The target, a two-component system response regulator from Thermodesulfobacteriota, has the sequence: MSTTPPKVLILEDEQQLRCQLSTYFEDMEVFHVVEAETGEEALVMLRSEPADLCIVDIRLPGMDGTAFIRASVQEKLCRHFLVHTGSVDAELHATLVELGVADRSIFLKPCDLTRLLGRVRELLRPGKKQEFVLDRKL

The starting design is a 67-residue minibinder: QTLRERDVRQFIEFMIFMKERVKNGKSDKKKGKERYEKLFSLWKEYLNEEQKKFLEKLIKEVKKLVQ

Computed backbone of the complex, before any changes:
């Protein structure tokens, strides 16, 4: 059985933040990191080869991040989504929850990158053993 | 007090963190050098003069680690 690194797409229009994130993820883990500046570009890339996880900025020119997530879920282009955005009001939060994005997967900029990576690791962990919240606290 | 100030502060802390990883052998020295120069170039316009001098010195230290 061949093993390939998990594919992580970073969707972020700010080149400074995009490069910082990709540098961090490539250095800290063996990931196949790909970058996109727009939701439209990201969809083209994912239709060619789906990703295991997308880190998504909501405020994008053109197609916003929620539209991107919705399209990706409908087309089964990505298994997991993590939101990294400048603000989340109640309406956006409700939309993300309806799209299946857990509260723990929503991060406000700027965030502790170790927490972001920690959540990525949790989402990409092979599904096999049950996780107990109490066991984690103990 | 803007979001941009927080981003710059975090970026500088990130650069310090990454340099320590190179120094401690946890990151590829050659790849780390290339990443530092690219990141500094991208962020340069958002840095004040003290921040620029600090990061230039940090990058020089990384270059010495590669040699």
């Amino acid at each position: 059985m061949s093993t390939t690194p998990p594919k992580v797409l970073i969707l972020e229009d700010e080149q400074q933040l995009r490069c910082q994130l990709s540098t961090y993820f490539e250095d800290m883990e063996v990931f196949h990191v790909v970058e996109a500046e727009t939701g439209e570009e990201a969809l083209v890339m994912l239709r060619s080869e789906p990703a295991d996880l997308c880190i998504v900025d909501i405020r994008l020119p053109g197609m916003d991040g929620t539209a991107f997530i919705r399209a990706s879920v409908q087309e089964k282009l990505c298994r997991h989504f993590l939101v990294h955005t400048g603000s989340v009001d109640a309406e956006l939060h409700a939309t993300l929850v309806e799209l299946g994005v857990a509260d723990r997967s929503i991060f406000l900029k700027p965030c502790d990158l170790t927490r972001l990576l920690g959540r990525v690791r949790e989402l990409l962990r092979p599904g096999k053993k049950q996780e107990f919240v109490l066991d984690r606290k103990l | 007090q803007t979001l941009r100030e927080r981003d710059v502060r975090q970026f500088i802390e990130f650069m310090i963190f990454m340099k320590e990883r190179v120094k401690n052998g946890k990151s590829d020295k050659k790849k780390g050098k290339e990443r530092y120069e690219k990141l500094f170039s991208l962020w340069k316009e958002y840095l004040n003069e003290e921040q620029k001098k600090f990061l230039e010195k940090l990058i020089k230290e990384v270059k010495k680690l590669v040699q």

The site centres on a helical stretch of the target from Q15 to M28, flanked by E14 and the segment from K109 to L113. The binder meets it with helices 1 and 2 and the loop between them. Each mutant is compared with the template, the best design so far. All structures are computed, and so is every verdict on whether binding improves, weakens or holds.

The first mutant combines L3A and R21Y in helix 1. L3 has no stable partner, while R21 touches target M28 and holds target D27 by a salt bridge and a backbone hydrogen bond. The predicted effect is strongly negative. No reliable binding mode emerges. Tyrosine cannot pair charges with D27, a plausible cause, although L3A may contribute.

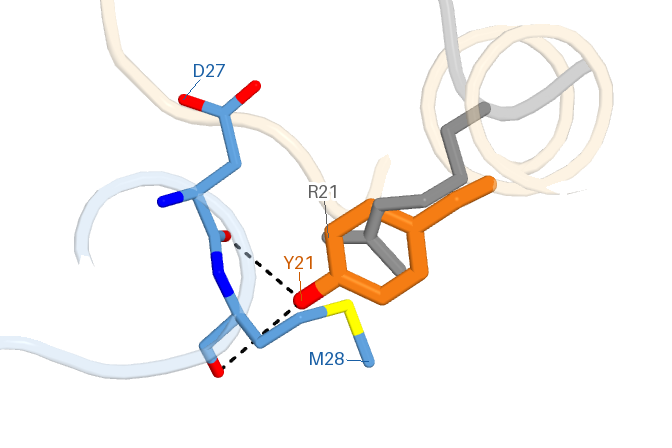
R21Y beside target D27 and M28, with the old side chain in gray, the new one in orange and target residues in blue. In every panel, a dashed line is a polar contact in that particular model; the text follows the consensus of the predictions, so the two can differ.

Y36V in helix 2 and L58V in helix 3 shrink side chains that make no lasting target contact. Here the predicted effect is positive, and the mutant becomes the template. Neither valine reaches the target, but binder L3 now meets target E14, and R21 adds packing against D27. The benefit may come indirectly, from how the helices settle together.

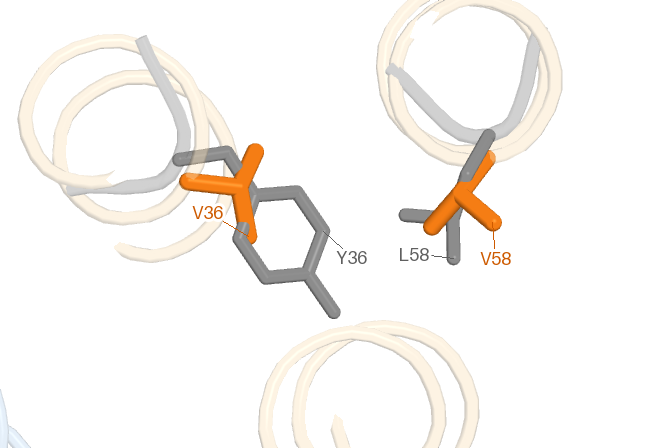
Y36V and L58V, with no target residue near enough to draw.

R6W and W43Y alter both interface helices. R6 rests against target P110, and W43 covers target Q16 and L17 while hydrogen bonding to the Q16 backbone. The pair has a large negative predicted effect. W6 keeps the proline contact. Y43 still touches Q16, but gives up L17 and the backbone bond for a bond to target Q20. Binder L3 loses its contacts, and binder D7 sits near the like-charged target E14. Tyrosine probably cannot reproduce the indole's combination of breadth and hydrogen-bond geometry.

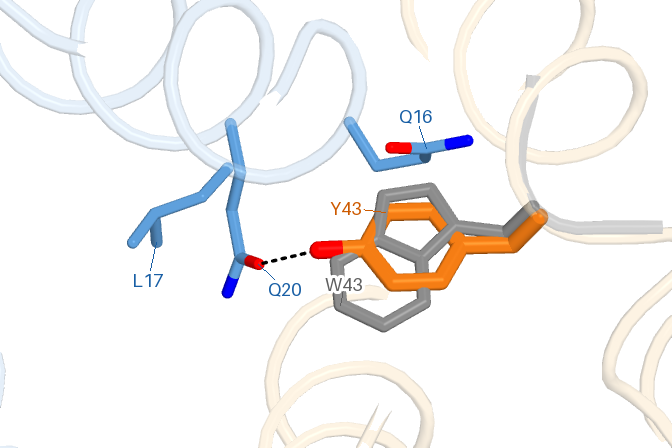
W43Y with target Q16, L17 and Q20.

Q10Y and R21H replace the binder residues that hydrogen bond to the backbone of target C111 and D27, respectively. The predicted effect is negative. Y10 lies against target P110, C111 and D112 without the bond. H21 still touches M28 and hydrogen bonds to D27, but the salt bridge is gone. Added aromatic surface apparently does not repay the lost polar interactions.

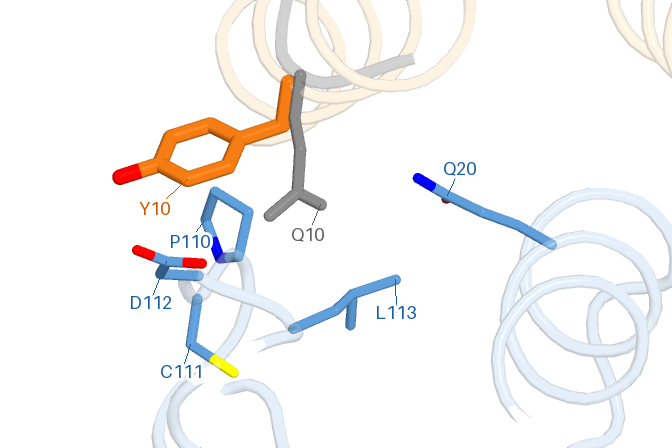
Q10Y among target Q20, P110, C111, D112 and L113.

In helix 2, K38F and L42T change neighbours of target C19; L42 also touches target Q15 and forms a backbone hydrogen bond with Q16. For this mutant the predicted effect is sharply negative. Both new residues keep these contacts, and T42 adds packing with Q16, so the contacts do not explain the result. Threonine's lower helix propensity may matter.

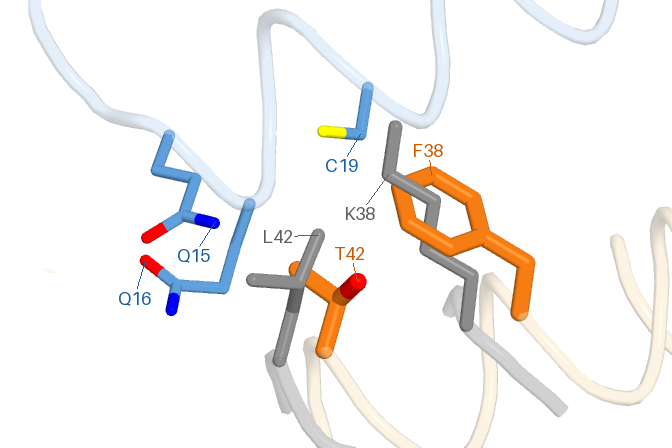
L42T and K38F near target Q15, Q16 and C19.

R4Y changes a binder residue with no regular partner, and W43Q replaces the indole lying over target Q16 and L17. A strongly negative effect is predicted. The binder cannot be placed with confidence. Glutamine can donate a hydrogen bond but lacks a broad nonpolar face, which again suggests that position 43 needs one.

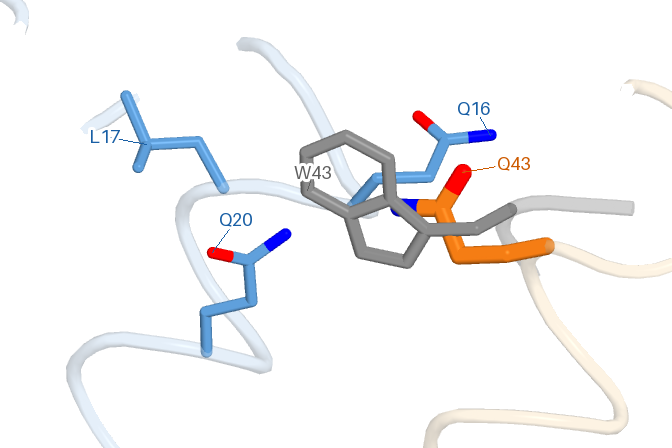
W43Q next to target Q16, L17 and Q20.

Q10N shortens the binder side chain that reaches the target C111 backbone, while R35Y replaces an arginine that touches target T23 and pairs with D27. Together they have a heavily negative predicted effect. The modelled arrangement becomes uncertain. Asparagine may fall short of C111, or the ring may fit poorly at position 35.

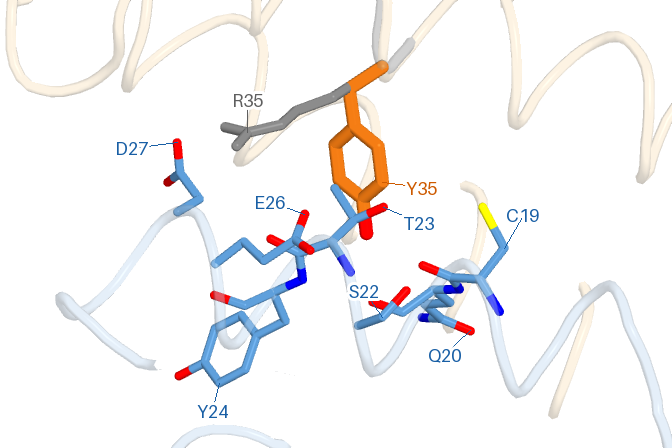
R35Y, laid onto the template's pose, with target residues including T23, E26 and D27.

Next come F11T and S27V. Binder F11 only grazes target Q20, and binder S27, in the loop, hydrogen bonds to target D27. The predicted effect is negative by a wide margin. No dependable complex is obtained. Valine has no hydroxyl to offer the aspartate, and losing the phenylalanine may also loosen the binder's own packing.

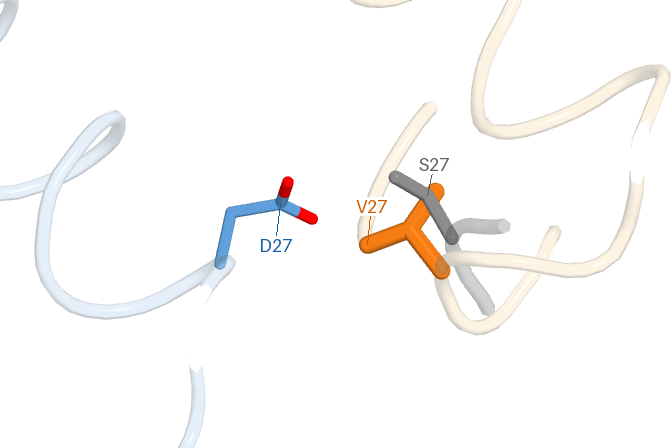
S27V beside target D27.

D7Q and I12V both lie in helix 1, where D7 brushes target L17 and P110, and I12 makes no persistent target contact. The predicted effect proves positive, and this mutant takes over as template. Q7 settles against L17, while V12 stays off the interface. Binder L3 moves to target K109, and binder R4 gains a salt bridge with target E14. A longer, neutral side chain plausibly suits a spot near both a leucine and a glutamate, though the share of I12V is unknown.

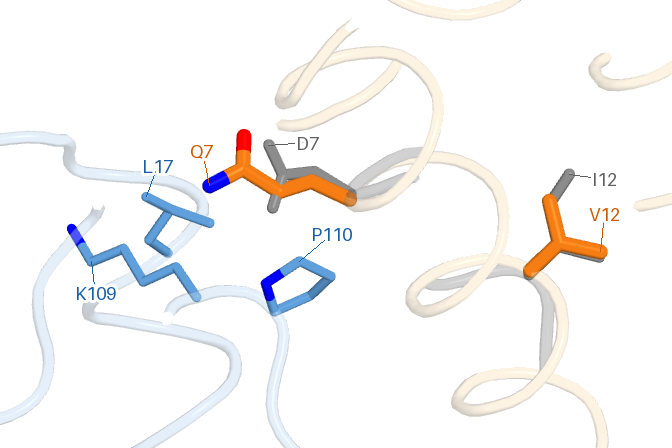
D7Q and I12V, with target L17, K109 and P110.

L3S and W43L replace the binder's leucine at target K109 and its tryptophan at target Q16 and L17. Their predicted effect is strongly negative. The binder shifts position: S3 makes no stable contact, L43 touches target Q15 and Q16 without the backbone bond, and R4, R6 and Q7 lose their former partners. Hydrophobicity alone seems insufficient at position 43.

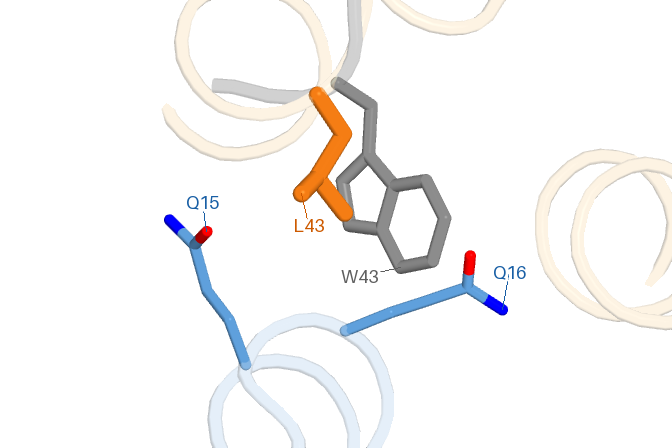
W43L with target Q15 and Q16, the old binder laid onto the new pose.

R4K and Q7Y alter the binder's salt bridge to target E14 and its contact with target L17. The effect on predicted binding is negative. K4 finds no lasting partner. Y7 spreads over target L17, K109 and P110, while binder L3 loses K109. The ring may displace that leucine, so a wider footprint need not be a gain.

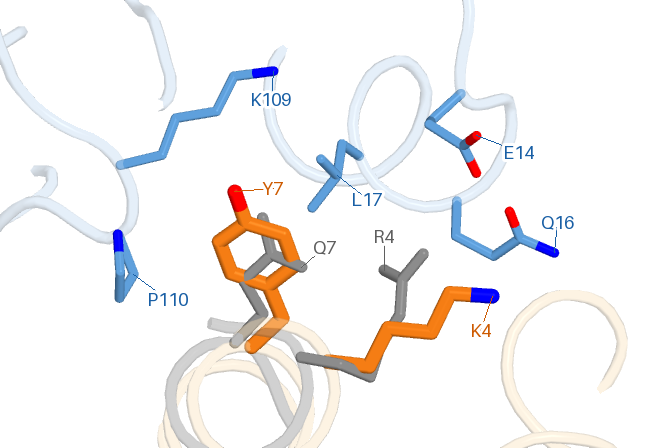
Q7Y and R4K near target E14, Q16, L17, K109 and P110.

R6S and L39R change the binder residues resting on target P110 and on target C19, Q20 and T23, respectively. The predicted effect is severely negative. The model yields no trustworthy placement. A long, charged arginine is probably hard to accommodate where leucine fits closely against the target helix.

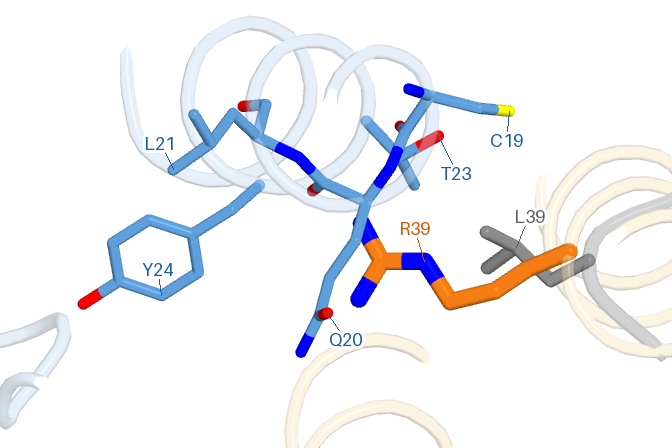
L39R, laid onto the template's pose, with target residues including C19, Q20 and T23.

F11M and F14D replace adjacent rings on helix 1. F11 skims target Q20, whereas F14 nestles among target Q20, T23, Y24 and L113. This pair carries a large negative predicted effect. M11 remains marginal. D14 hydrogen bonds to Q20 and touches L113, but abandons T23 and Y24. A carboxylate in this partly nonpolar hollow likely sheds water at a cost that the bond cannot recover.

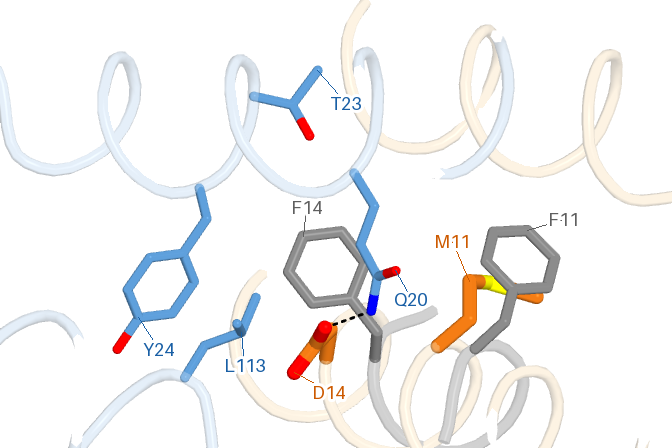
F14D and F11M with target Q20, T23, Y24 and L113.

R4H and S27T modify the binder's partners for target E14 and D27, respectively. The predicted effect is essentially neutral, and the template stays. H4 loses the salt bridge, while T27 keeps the hydrogen bond and also leans on D27. Unless the changes offset each other, the bridge is dispensable, which points toward Q7Y in the earlier R4K mutant. Threonine, unlike valine, retains a hydroxyl.

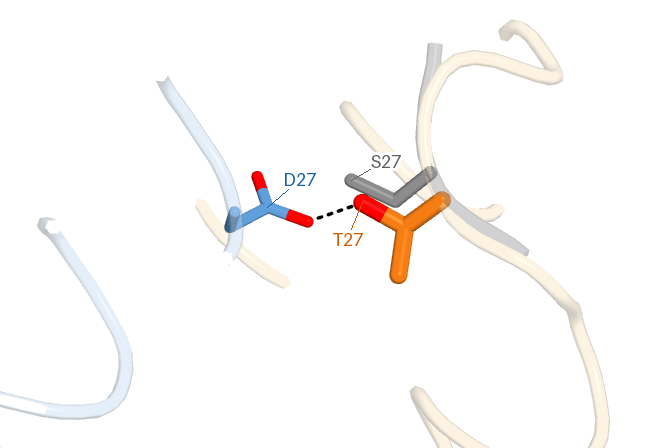
S27T beside target D27.

F11N and Y46T remove binder rings that lie lightly against target Q20 and more fully against target Q16, respectively. The predicted effect is decidedly negative, a large drop. N11 and T46 make only glancing contact, and binder Q7 leaves target L17. Threonine seems too short to cover Q16. Every mutant lacking F11 fares badly, however, so that ring may also support the fold.

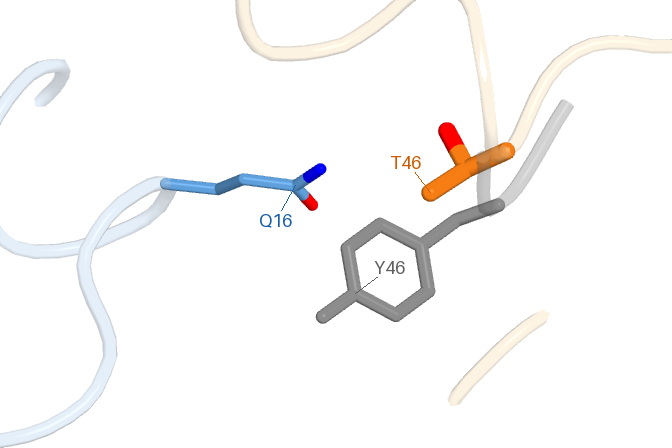
Y46T near target Q16.

R6N and R21A replace the binder arginines at target P110 and at target D27 and M28. A negative effect is predicted. N6 still touches P110, but A21 reaches nothing, and binder F17 and M18 lose target M28 and D27, respectively. As with tyrosine and histidine, the missing reach and charge of R21 offer a likely explanation.

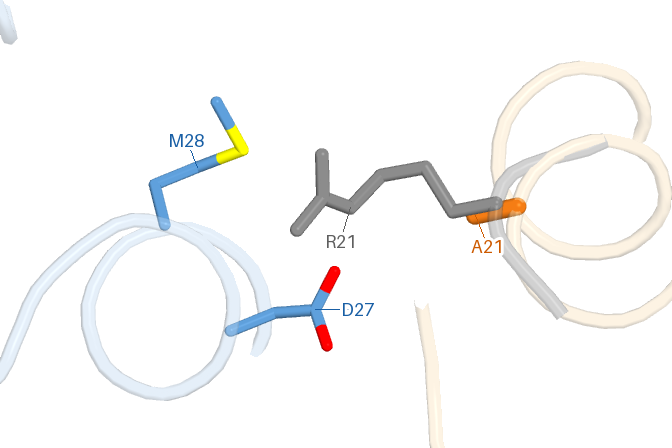
R21A with target D27 and M28.

E13D shortens a binder residue without a fixed partner, and R35N replaces one that touches target T23 and now forms salt bridges with target E26 and D27. The predicted effect is about nil, leaving the template unchanged. D13 stays out of contact, and N35 keeps only T23. These bridges appear expendable, so the earlier loss with Q10N and R35Y more likely reflects the shortened amide or the bulky ring.

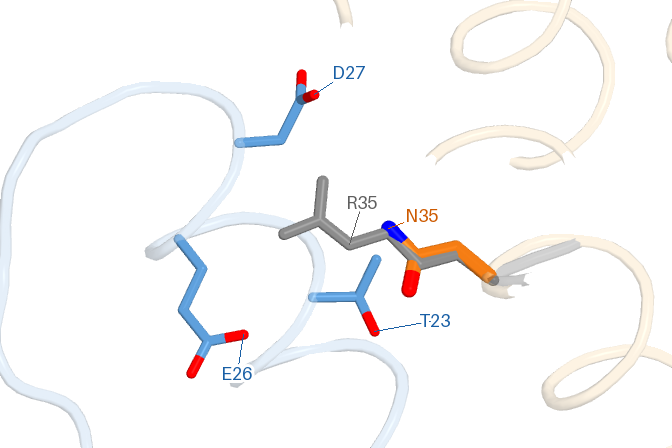
R35N near target T23, E26 and D27.

The best design carries D7Q, I12V, Y36V and L58V, and its predicted binding is far better than that of the start: QTLRERQVRQFVEFMIFMKERVKNGKSDKKKGKERVEKLFSLWKEYLNEEQKKFLEKVIKEVKKLVQ

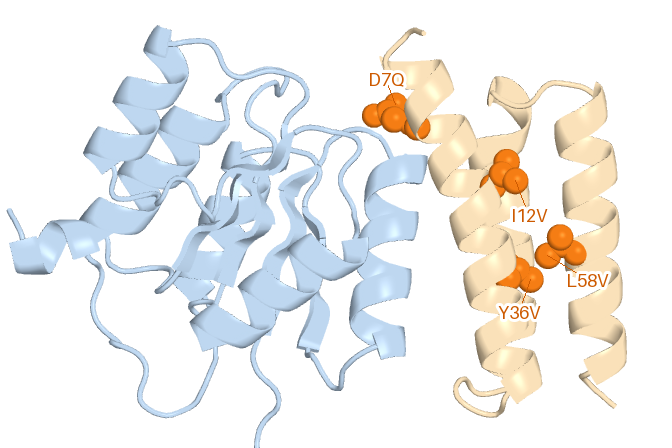
The final complex, with the target in pale blue, the binder in pale orange and the side chains that differ from the start as orange spheres.

Because the substitutions come in pairs, preferences at single positions remain inferences. The predictions favor a binder that covers the target helix with large nonpolar side chains: F14 against Y24 and L113, L39 and L42 around C19, and W43 and Y46 over Q16. They also favor well-placed polar groups, namely the W43 indole and Q10 amide at the target backbone, and R21 and a small hydroxyl residue at binder position 27 facing target D27. A neutral glutamine suits position 7, and F11 is best kept. The salt bridges from binder positions 4 and 35 look optional. The changes to avoid are charge at positions 14 and 39, smaller side chains at 43, and aromatic rings at 7 or 10, where extra contact appears to cost existing interactions.